Antibody side chains at the surface of a halobacterial cupin

A glutamate in a surface loop, right beside a proline, is the most distinctive residue of this site on the cupin type-2 domain-containing protein from Halobacteria. Around it lie more acidic loops, some exposed strand residues and a hydrophobic stretch of helix.

The target sequence is: MSDTPSADTDADDSPFGHTHFVDDDCLASPPAGKVVRFRERPDDPETDPLRFDMWLAAEGSHGPMRHVHPEQVERLSVQSGTMGITHEGDRRQLTAGATAVVPAGDVHRFWNAGDDVLHVRGSVTPGLRTEQFMRVTYGLARDGAPVTPSGMPLNALRLAVLLDEFDDMLLLAHLPMWLQLLGIRTTAVLGRAVGYDNRYPEYLPVRRE

The starting antibody Fv is: VH: QVQLQESGPGLVKPSETLSLTCTVSGFNIYLRRYHWVRQAPGKGLEWLGVIMFKGRTHYNTPFTSRLTISVDTSKNQFSLKLSSVTAADTAVYYCAREEEIGLEHWGQGTLVTVSS VL: EIVLTQSPDFQSVTPKEKVTITCRASQSVRSRLHWYQQKPDQSPKLLIKHASTLMSGIPSRFSGSGSGTDFTLTINSLEAEDAATYYCQQSRNLPWTFGQGTKLEIK

A model of the two together, with the target as the first chain:
């Protein structure tokens, strides 16, 4: 006895429901409502961009808190849907065809501000270890680790170990940078002492940099 | 507005260590990347190295054994030390701040002469 | 290491002429090629980043083009204040490198 496979699904091609989005080029974080597809990887991570597509679900998808990238310029080009962005205190909504540029050191956050899936084509320059960071955070979320609505580990010790390992990705906007770096490093010592992993090789299939 | 200013001795004896400091004002030095570039008299620009977030560095190949770039975040400064100098190290030394892999802000430069 | 070769090394020009400076890379730098102007006794100034993006405050008579290995800086209707040395610089790979420079003089 077989049923018709596609009788009731207008969402069969949703990027959030397909397991094939978990491969060498595509990652899913279902709890965060996020999918990323890598388009171009840096040959030299210290100079080349990482280029990607990102889809954010209208529900359950939240941007991180306001933060800075210490060294990376982020470019976000809206392909469809509506992106909310706060950039150095200025709040905007961007639709298809619009691009936001966030220079290194600028305080920002972005989110899905619309009722439809947000599709953003983005880049971070230099790419650094951003792909690896995403693979670990998306992998943990996909594999059932408790996470925030934005997809970051809820366990503070696990999060600190991860941020200490990927120590050039982001900083919070409202703390002196030396203080939060010290806090992350000291908390990570505790996290490692109780056994939290910092490498997660099961999520990192290729090390090219 | 962001400003960079080089400072240090203008004369250094051969075989000694050239030491320069770049003071950054109007911007937190923890952010972005900072470079040293030099120019021998009458010659072109030569990239020396970069200091990145949390003190990571990369040096131009001829200088890897002699060059140290460091940062003092409490003073909002980064520094260059070049050991075992010769007359070939006589140059104007510039510090610069990177933006999206281009050198957008430069100091005014300081001449360092290596002579007995 | 990526070597950048500029042409010409030197050019004496009269005001209002069009000036073209070329930069050739020893291997592809994609669009990661930048142009700097250095006036006598001054620090370098970024004119154009990423081959063709004109920096804020730079006169529109300056333009850049090219990708891969061959790049051009163009000055339409040269002004007297444009007397300077011009450098290309690649940021595709560390170590970063500069071209040898092109000196423009006004007669």
């Amino acid at each position: 006895m077989s049923d018709t496979p596609s009788a009731d699904t207008d969402a069969d091609d949703s990027p959030f429901g397909h397991t094939h989005f978990v491969d060498d080029d595509c990652l899913a974080s279902p709890p965060a409502g996020k999918v990323v597809r890598f388009r171009e990887r840096p040959d030299d991570p210290e100079t080349d961009p990482l280029r990607f597509d990102m889809w954010l679900a209208a529900e359950g998808s939240h941007g991180p808190m306001r933060h800075v990238h210490p060294e990376q310029v982020e470019r976000l080009s809206v392909q469809s849907g509506t992106m909310g962005i706060t950039h150095e205190g200025d709040r905007r909504q961007l639709t298809a065809g619009a691009t936001a540029v966030v220079p290194a050191g600028d305080v920002h956050r972005f989110w899905n501000a619309g009722d439809d899936v947000l599709h953003v084509r983005g880049s971070v320059t230099p790419g650094l270890r951003t792909e690896q960071f995403m693979r670990v955070t998306y992998g943990l979320a996909r594999d059932g680790a408790p996470v925030t609505p934005s997809g970051m580990p809820l366990n503070a010790l696990r999060l600190a170990v991860l941020l200490d390992e990927f120590d050039d990705m982001l900083l919070l906007a409202h703390l002196p940078m030396w203080l939060q770096l010290l806090g992350i490093r000291t908390t990570a010592v505790l996290g490692r002492a109780v056994g939290y992993d910092n490498r997660y090789p099961e999520y990192l299939p290729v090390r090219r940099e | 507005q962001v400003q960079l200013q080089e400072s240090g001795p203008g004369l250094v004896k051969p075989s000694e260590t050239l030491s320069l400091t770049c003071t950054v004002s109007g911007f937190n030095i923890y952010l972005r990347r900072y470079h040293w570039v030099r120019q021998a008299p009458g010659k072109g620009l030569e990239w020396l190295g970069v200091i990145m977030f949390k003190g990571r560095t990369h040096y131009n190949t001829p200088f890897t054994s002699r060059l140290t770039i460091s940062v003092d975040t409490s003073k909002n400064q980064f520094s260059l030390k070049l050991s075992s100098v010769t007359a070939a190290d006589t140059a104007v030394y510039y510090c610069a701040r990177e933006e999206e892999i281009g050198l957008e802000h430069w100091g005014q430069g300081t001449l360092v002469t290596v002579s007995s | 290491e990526i070597v950048l070769t500029q042409s010409p090394d030197f050019q004496s020009v009269t005001p209002k002429e069009k000036v073209t400076i070329t930069c050739r890379a020893s291997q592809s730098v994609r669009s990661r090629l930048h142009w700097y102007q250095q006036k006598p006794d001054q620090s370098p100034k970024l004119l154009i980043k990423h081959a063709s993006t004109l920096m804020s405050g730079i006169p529109s008579r300056f333009s850049g083009s090219g990708s891969g290995t061959d790049f051009t800086l163009t000055i339409n209707s040269l002004e007297a204040e444009d007397a300077a040395t011009y450098y290309c610089q690649q940021s595709r790979n560390l170590p970063w490198t500069f071209g040898q420079g092109t000196k423009l003089e006004i007669k």

Numbering runs sequentially along each chain. Antibody residues carry a VH or VL label, and unlabelled residues belong to the target. All structures and outcomes here are model predictions, so experiments might show something different.

The first mutant changes VL arginine 32 to tyrosine, and predicted affinity falls sharply. This CDR-L1 arginine rests against the target's Asp48 and forms a salt bridge with it, although it also sits near the positive Arg51. Tyrosine cannot supply that charge pairing, which may matter in this background. The mutant cannot be placed reliably on the target, so its contacts are unknown. The starting design remains the parent sequence, meaning the best so far and the base for the next mutant.

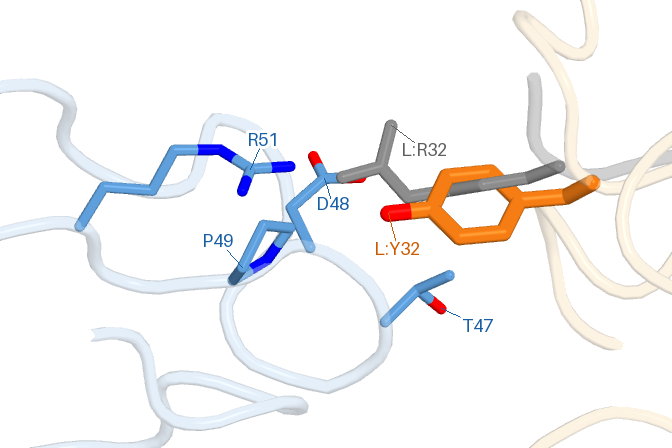
VL arginine 32 to tyrosine near Thr47, Asp48, Pro49 and Arg51, with the old side chain gray, the new one orange and the target residues blue. In every panel, a dashed line is a polar contact in that particular model; the text counts only contacts that most of the models share.

Combining VH arginine 32 to glycine with VL arginine 92 to tyrosine is predicted to be very damaging. VH Arg32, in CDR-H1, makes a backbone-to-backbone hydrogen bond with Pro70, lies against Ala104 and hydrogen bonds to that alanine's backbone. VL Arg92, in CDR-L3, pairs with Asp43 and Asp48 and has a backbone hydrogen bond to Thr47. The mutant has no dependable binding geometry. Losing those salt bridges is a plausible cause, but this pair cannot separate the two effects, and it is dropped.

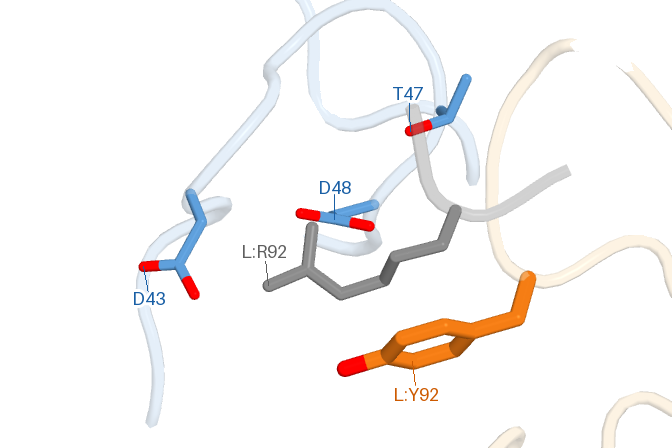
VL arginine 92 to tyrosine, with target Asp43, Thr47 and Asp48.

With VH arginine 56 changed to glutamine, the design comes out far behind in the prediction. The arginine reaches from CDR-H2 to form salt bridges with Glu46 and Glu71, the glutamate beside the proline. Glutamine is polar but neutral, and the model finds no convincing position for the mutant. This suggests that the two carboxylates need a positive partner here. The arginine stays.

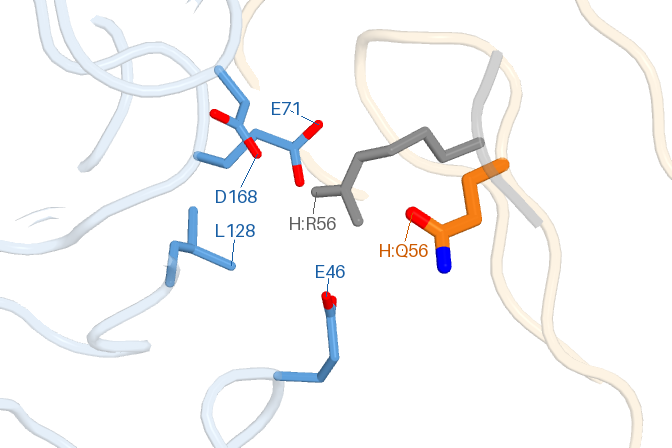
VH arginine 56 to glutamine, with target Glu46, Glu71, Leu128 and Asp168.

Changing VH tyrosine 30 to phenylalanine is predicted to strengthen binding. Either ring at this CDR-H1 position lies against Met177 and Leu181 on the target helix. The only new feature is elsewhere, where framework residue VL Lys49 comes near the like-charged Arg75, so the contacts do not explain the gain. Possibly a hydroxyl at the tip of the ring is awkward to accommodate. VH Phe30 joins the parent sequence.

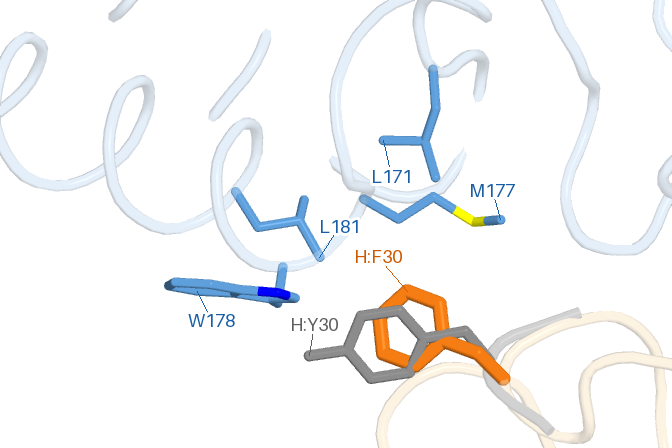
VH tyrosine 30 to phenylalanine, with target Leu171, Met177, Trp178 and Leu181.

The next mutant carries VH arginine 33 to serine and VL asparagine 93 to aspartate, and it scores far below the parent sequence. VH Arg33, in CDR-H1, forms salt bridges with Glu46 and Glu71, hydrogen bonds to the Glu46 backbone and lies along Glu71. VL Asn93, in CDR-L3, only grazes Asp44. Serine is too short and lacks the charge to replace the arginine, while aspartate would bring negative charge toward an acidic loop. Either could hurt, and no trustworthy complex emerges to inspect. Neither is kept.

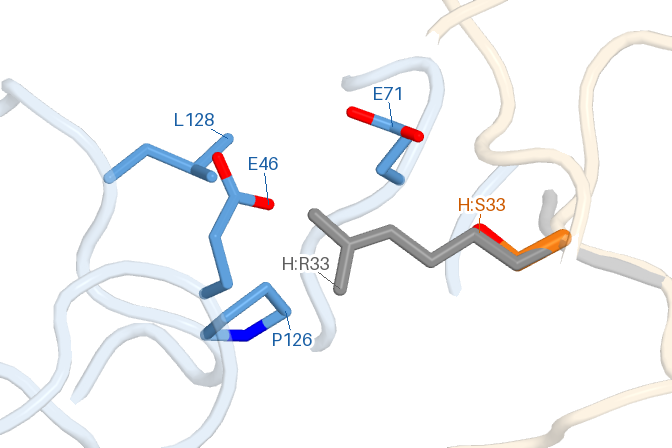
VH arginine 33 to serine, overlaid on the parent's pose, with target Glu46, Glu71, Pro126 and Leu128.

When VH methionine 52 is changed to lysine, predicted affinity rises. The methionine in CDR-H2 makes only marginal contact with Glu46 and Glu71. Lysine is similarly long and flexible but ends in a positive charge, and it forms a salt bridge with Glu46. That probably accounts for the gain, even though VL Arg32 loses its salt bridge to Asp48. VH Lys52 is carried forward.

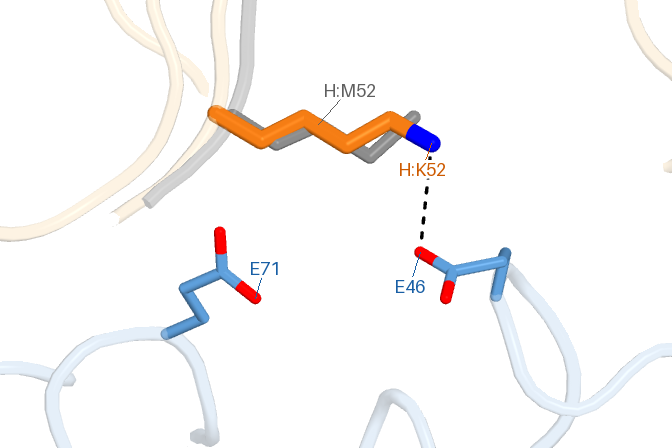
VH methionine 52 to lysine, with target Glu46 and Glu71.

VH glycine 102 to alanine, together with VL arginine 32 to tyrosine, is predicted to be advantageous. Neither residue at VH 102, in CDR-H3, keeps steady contact with the target. VL Arg32 by now rests on Pro49, still near Arg51, whereas the tyrosine lies against Thr47 and hydrogen bonds to Asp48. Elsewhere, VL Arg30 gains a salt bridge to Asp48 and VH Phe27 meets Gly105, while VL Arg92 loses its bonds to Asp43 and Thr47.

The same tyrosine fares badly in the starting design, and it may cost less now because the arginine it replaces has already lost its salt bridge. The alanine could also matter by restricting its loop, so neither substitution can take the credit alone. Both enter the parent sequence.

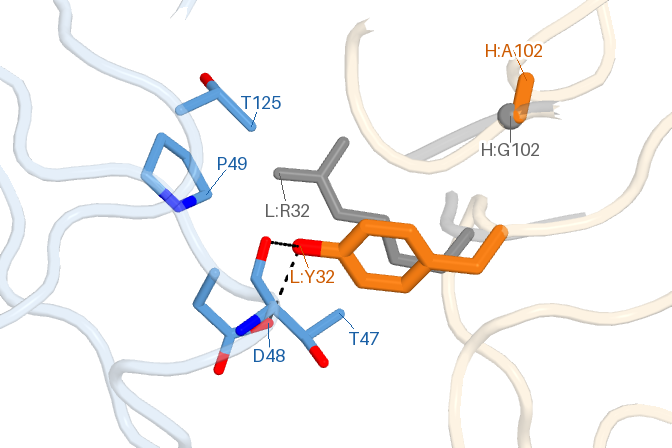
VL arginine 32 to tyrosine and VH glycine 102 to alanine, with target Thr47, Asp48, Pro49 and Thr125.

Changing VH glutamate 99 to leucine is predicted to weaken binding. This CDR-H3 glutamate touches Val73 and Pro103 and hydrogen bonds to the Ala104 backbone. Leucine keeps only the Pro103 contact. VH Leu31 gains contact with Val68 and Gly105, and VH Arg32 pairs with Asp106, but these apparently do not make up for replacing a polar side chain with a hydrophobic one. The glutamate is retained.

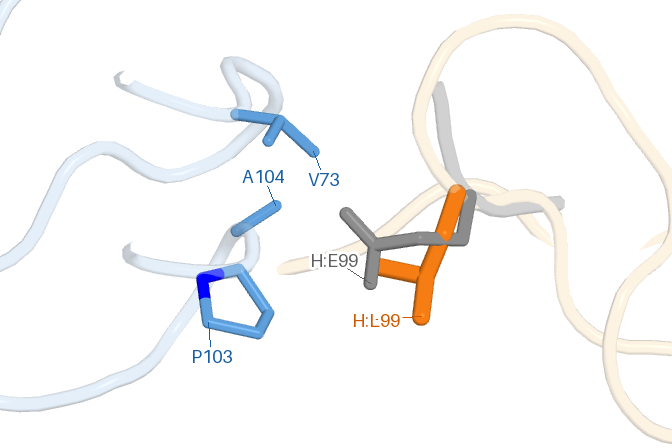
VH glutamate 99 to leucine, with target Val73, Pro103 and Ala104.

VH phenylalanine 30 to serine is predicted to be tolerated, with about the same result as the parent sequence. The ring here touches Leu171, Met177 and Leu181, while serine reaches only Met177. The broader hydrophobic contact therefore seems to add little, and tyrosine's disadvantage is unlikely to be polarity alone. With no gain from the change, VH Phe30 stays.

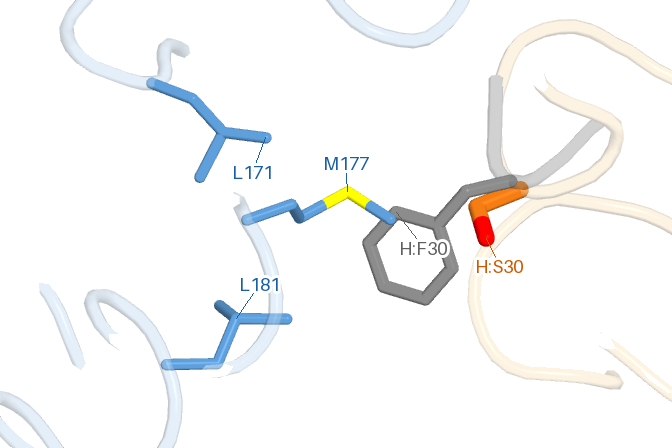
VH phenylalanine 30 to serine, with target Leu171, Met177 and Leu181.

Made on its own, VH arginine 32 to glycine comes out ahead in the prediction. The hydrogen bond to Pro70 survives because it needs only backbone atoms. The arginine's contacts with Ala104 go, but VH Phe27 now rests on Ala104, VH Arg97 hydrogen bonds to its backbone, and VH Leu31 meets Gly105. Removing a large side chain may let these neighbours settle against the target loop. The result also points to VL Tyr92 as the likelier problem in the earlier pair, although the background has changed. VH Gly32 is adopted.

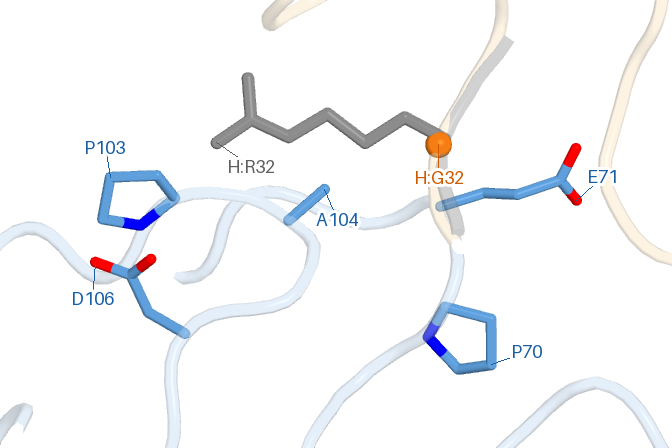
VH arginine 32 to glycine, with target Pro70, Glu71, Pro103, Ala104 and Asp106.

On changing VH isoleucine 101 to glycine, predicted affinity falls. The isoleucine extends from CDR-H3 onto Thr47, Thr125 and Pro126. Glycine makes no lasting contact, and VL Tyr32 also stops leaning on Asp48. A branched hydrocarbon suits the threonine methyl groups and the proline ring, so lost packing is the likely cause, perhaps along with a floppier loop. The parent sequence is unchanged.

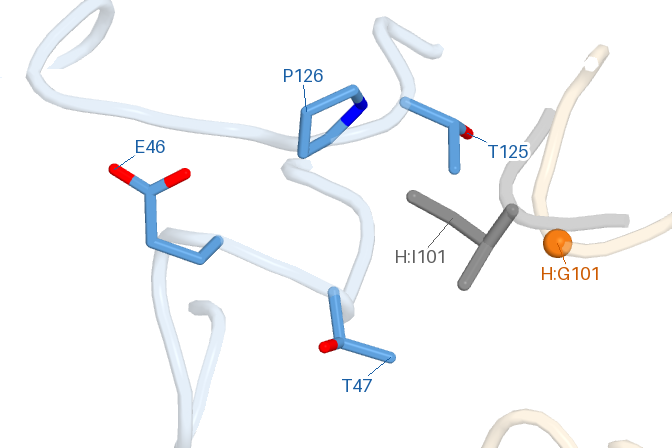
VH isoleucine 101 to glycine, with target Glu46, Thr47, Thr125 and Pro126.

The mutant with VH glutamate 99 changed to tryptophan scores below the parent sequence. At this stage the glutamate only brushes Val73, Pro103 and Ala104, while tryptophan presses against Val73, Val101 and Pro103. More contact gives a poorer result, so the contacts alone do not explain it. Taken with the leucine result, it suggests that this position disfavours hydrophobic replacements. VH Glu99 remains.

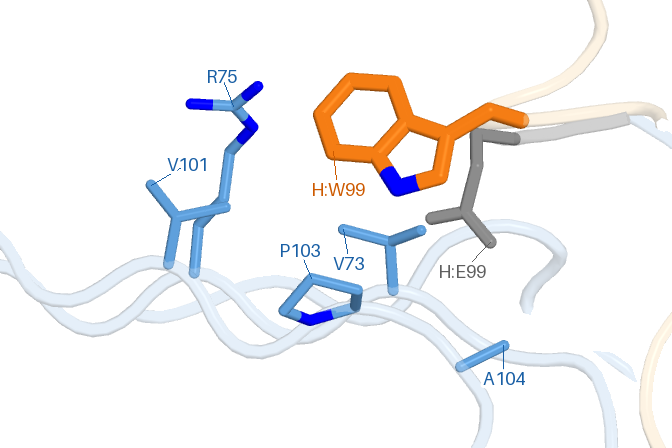
VH glutamate 99 to tryptophan, with target Val73, Arg75, Val101, Pro103 and Ala104.

VH phenylalanine 30 to leucine leaves predicted affinity about level. Phenylalanine now spans Met177, Trp178 and Leu181, and leucine touches just Met177. As with serine, a smaller footprint on the helix carries no clear penalty. The parent sequence keeps phenylalanine.

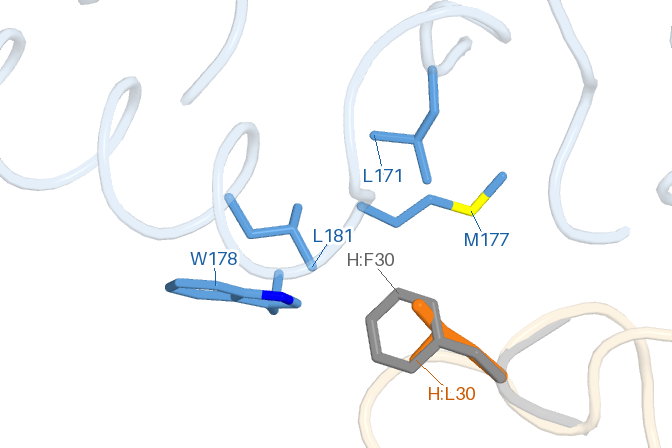
VH phenylalanine 30 to leucine, with target Leu171, Met177, Trp178 and Leu181.

Changing VH arginine 33 to tyrosine is predicted to weaken binding severely. The arginine holds Glu46 and Glu71 through salt bridges and also bonds to the Glu46 backbone, whereas the mutant has no well-defined place on the target. Tyrosine offers bulk and a hydroxyl but no positive charge, which seems to be what matters. Loss of this arginine could thus also explain the earlier mutant containing VH Ser33. The substitution is not kept.

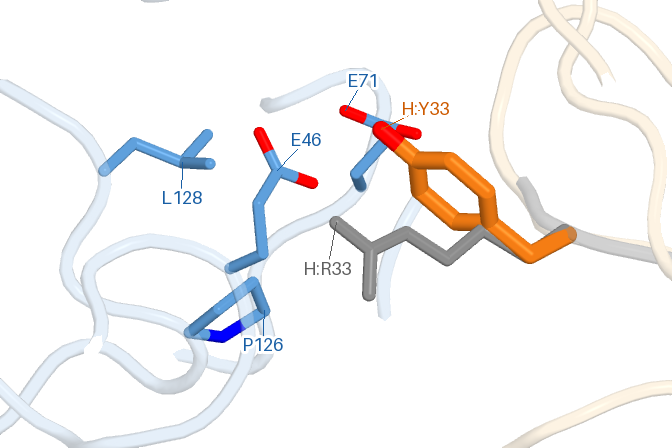
VH arginine 33 to tyrosine, overlaid on the parent's pose, with target Glu46, Glu71, Pro126 and Leu128.

The best design overall differs from the start by VH Phe30, VH Gly32, VH Lys52, VH Ala102 and VL Tyr32. It scores far above the starting Fv, and its interface is predicted with confidence.

Its sequence is: VH: QVQLQESGPGLVKPSETLSLTCTVSGFNIFLGRYHWVRQAPGKGLEWLGVIKFKGRTHYNTPFTSRLTISVDTSKNQFSLKLSSVTAADTAVYYCAREEEIALEHWGQGTLVTVSS VL: EIVLTQSPDFQSVTPKEKVTITCRASQSVRSYLHWYQQKPDQSPKLLIKHASTLMSGIPSRFSGSGSGTDFTLTINSLEAEDAATYYCQQSRNLPWTFGQGTKLEIK

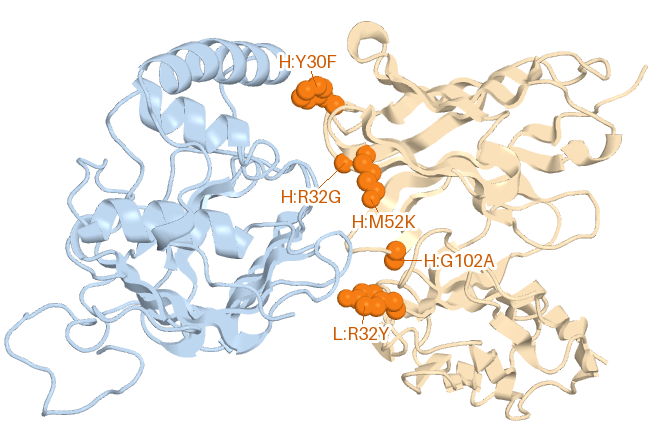
The whole final complex, with the target pale blue, the binder pale orange and the side chains that differ from the start as orange spheres.

Above all, the predictions favour positive side chains facing the target's acidic loops. VH Arg33 and VH Arg56 engage Glu46 and Glu71, with VH Lys52 reinforcing them at Glu46. VL Arg30 pairs with Asp43 and Asp48, and VL Arg92 with Asp48. VH Lys54 meets Asp167, VH Glu100 meets Arg75 and VH Phe53 covers the surface around Pro70 and Leu171, though no mutant tests those three positions.

Around the charges, the predictions favour a branched hydrophobic residue at VH 101 and glycine at VH 32, where the backbone does the bonding. VH 30 accepts phenylalanine, leucine or serine, with tyrosine less suitable. Tyrosine at VL 32 is supported only in the later background that includes VH Lys52 and VH Ala102. The changes to avoid are neutralising the arginines that face Glu46 and Glu71, stripping the side chain from VH 101, and trading VH Glu99 for hydrophobic bulk.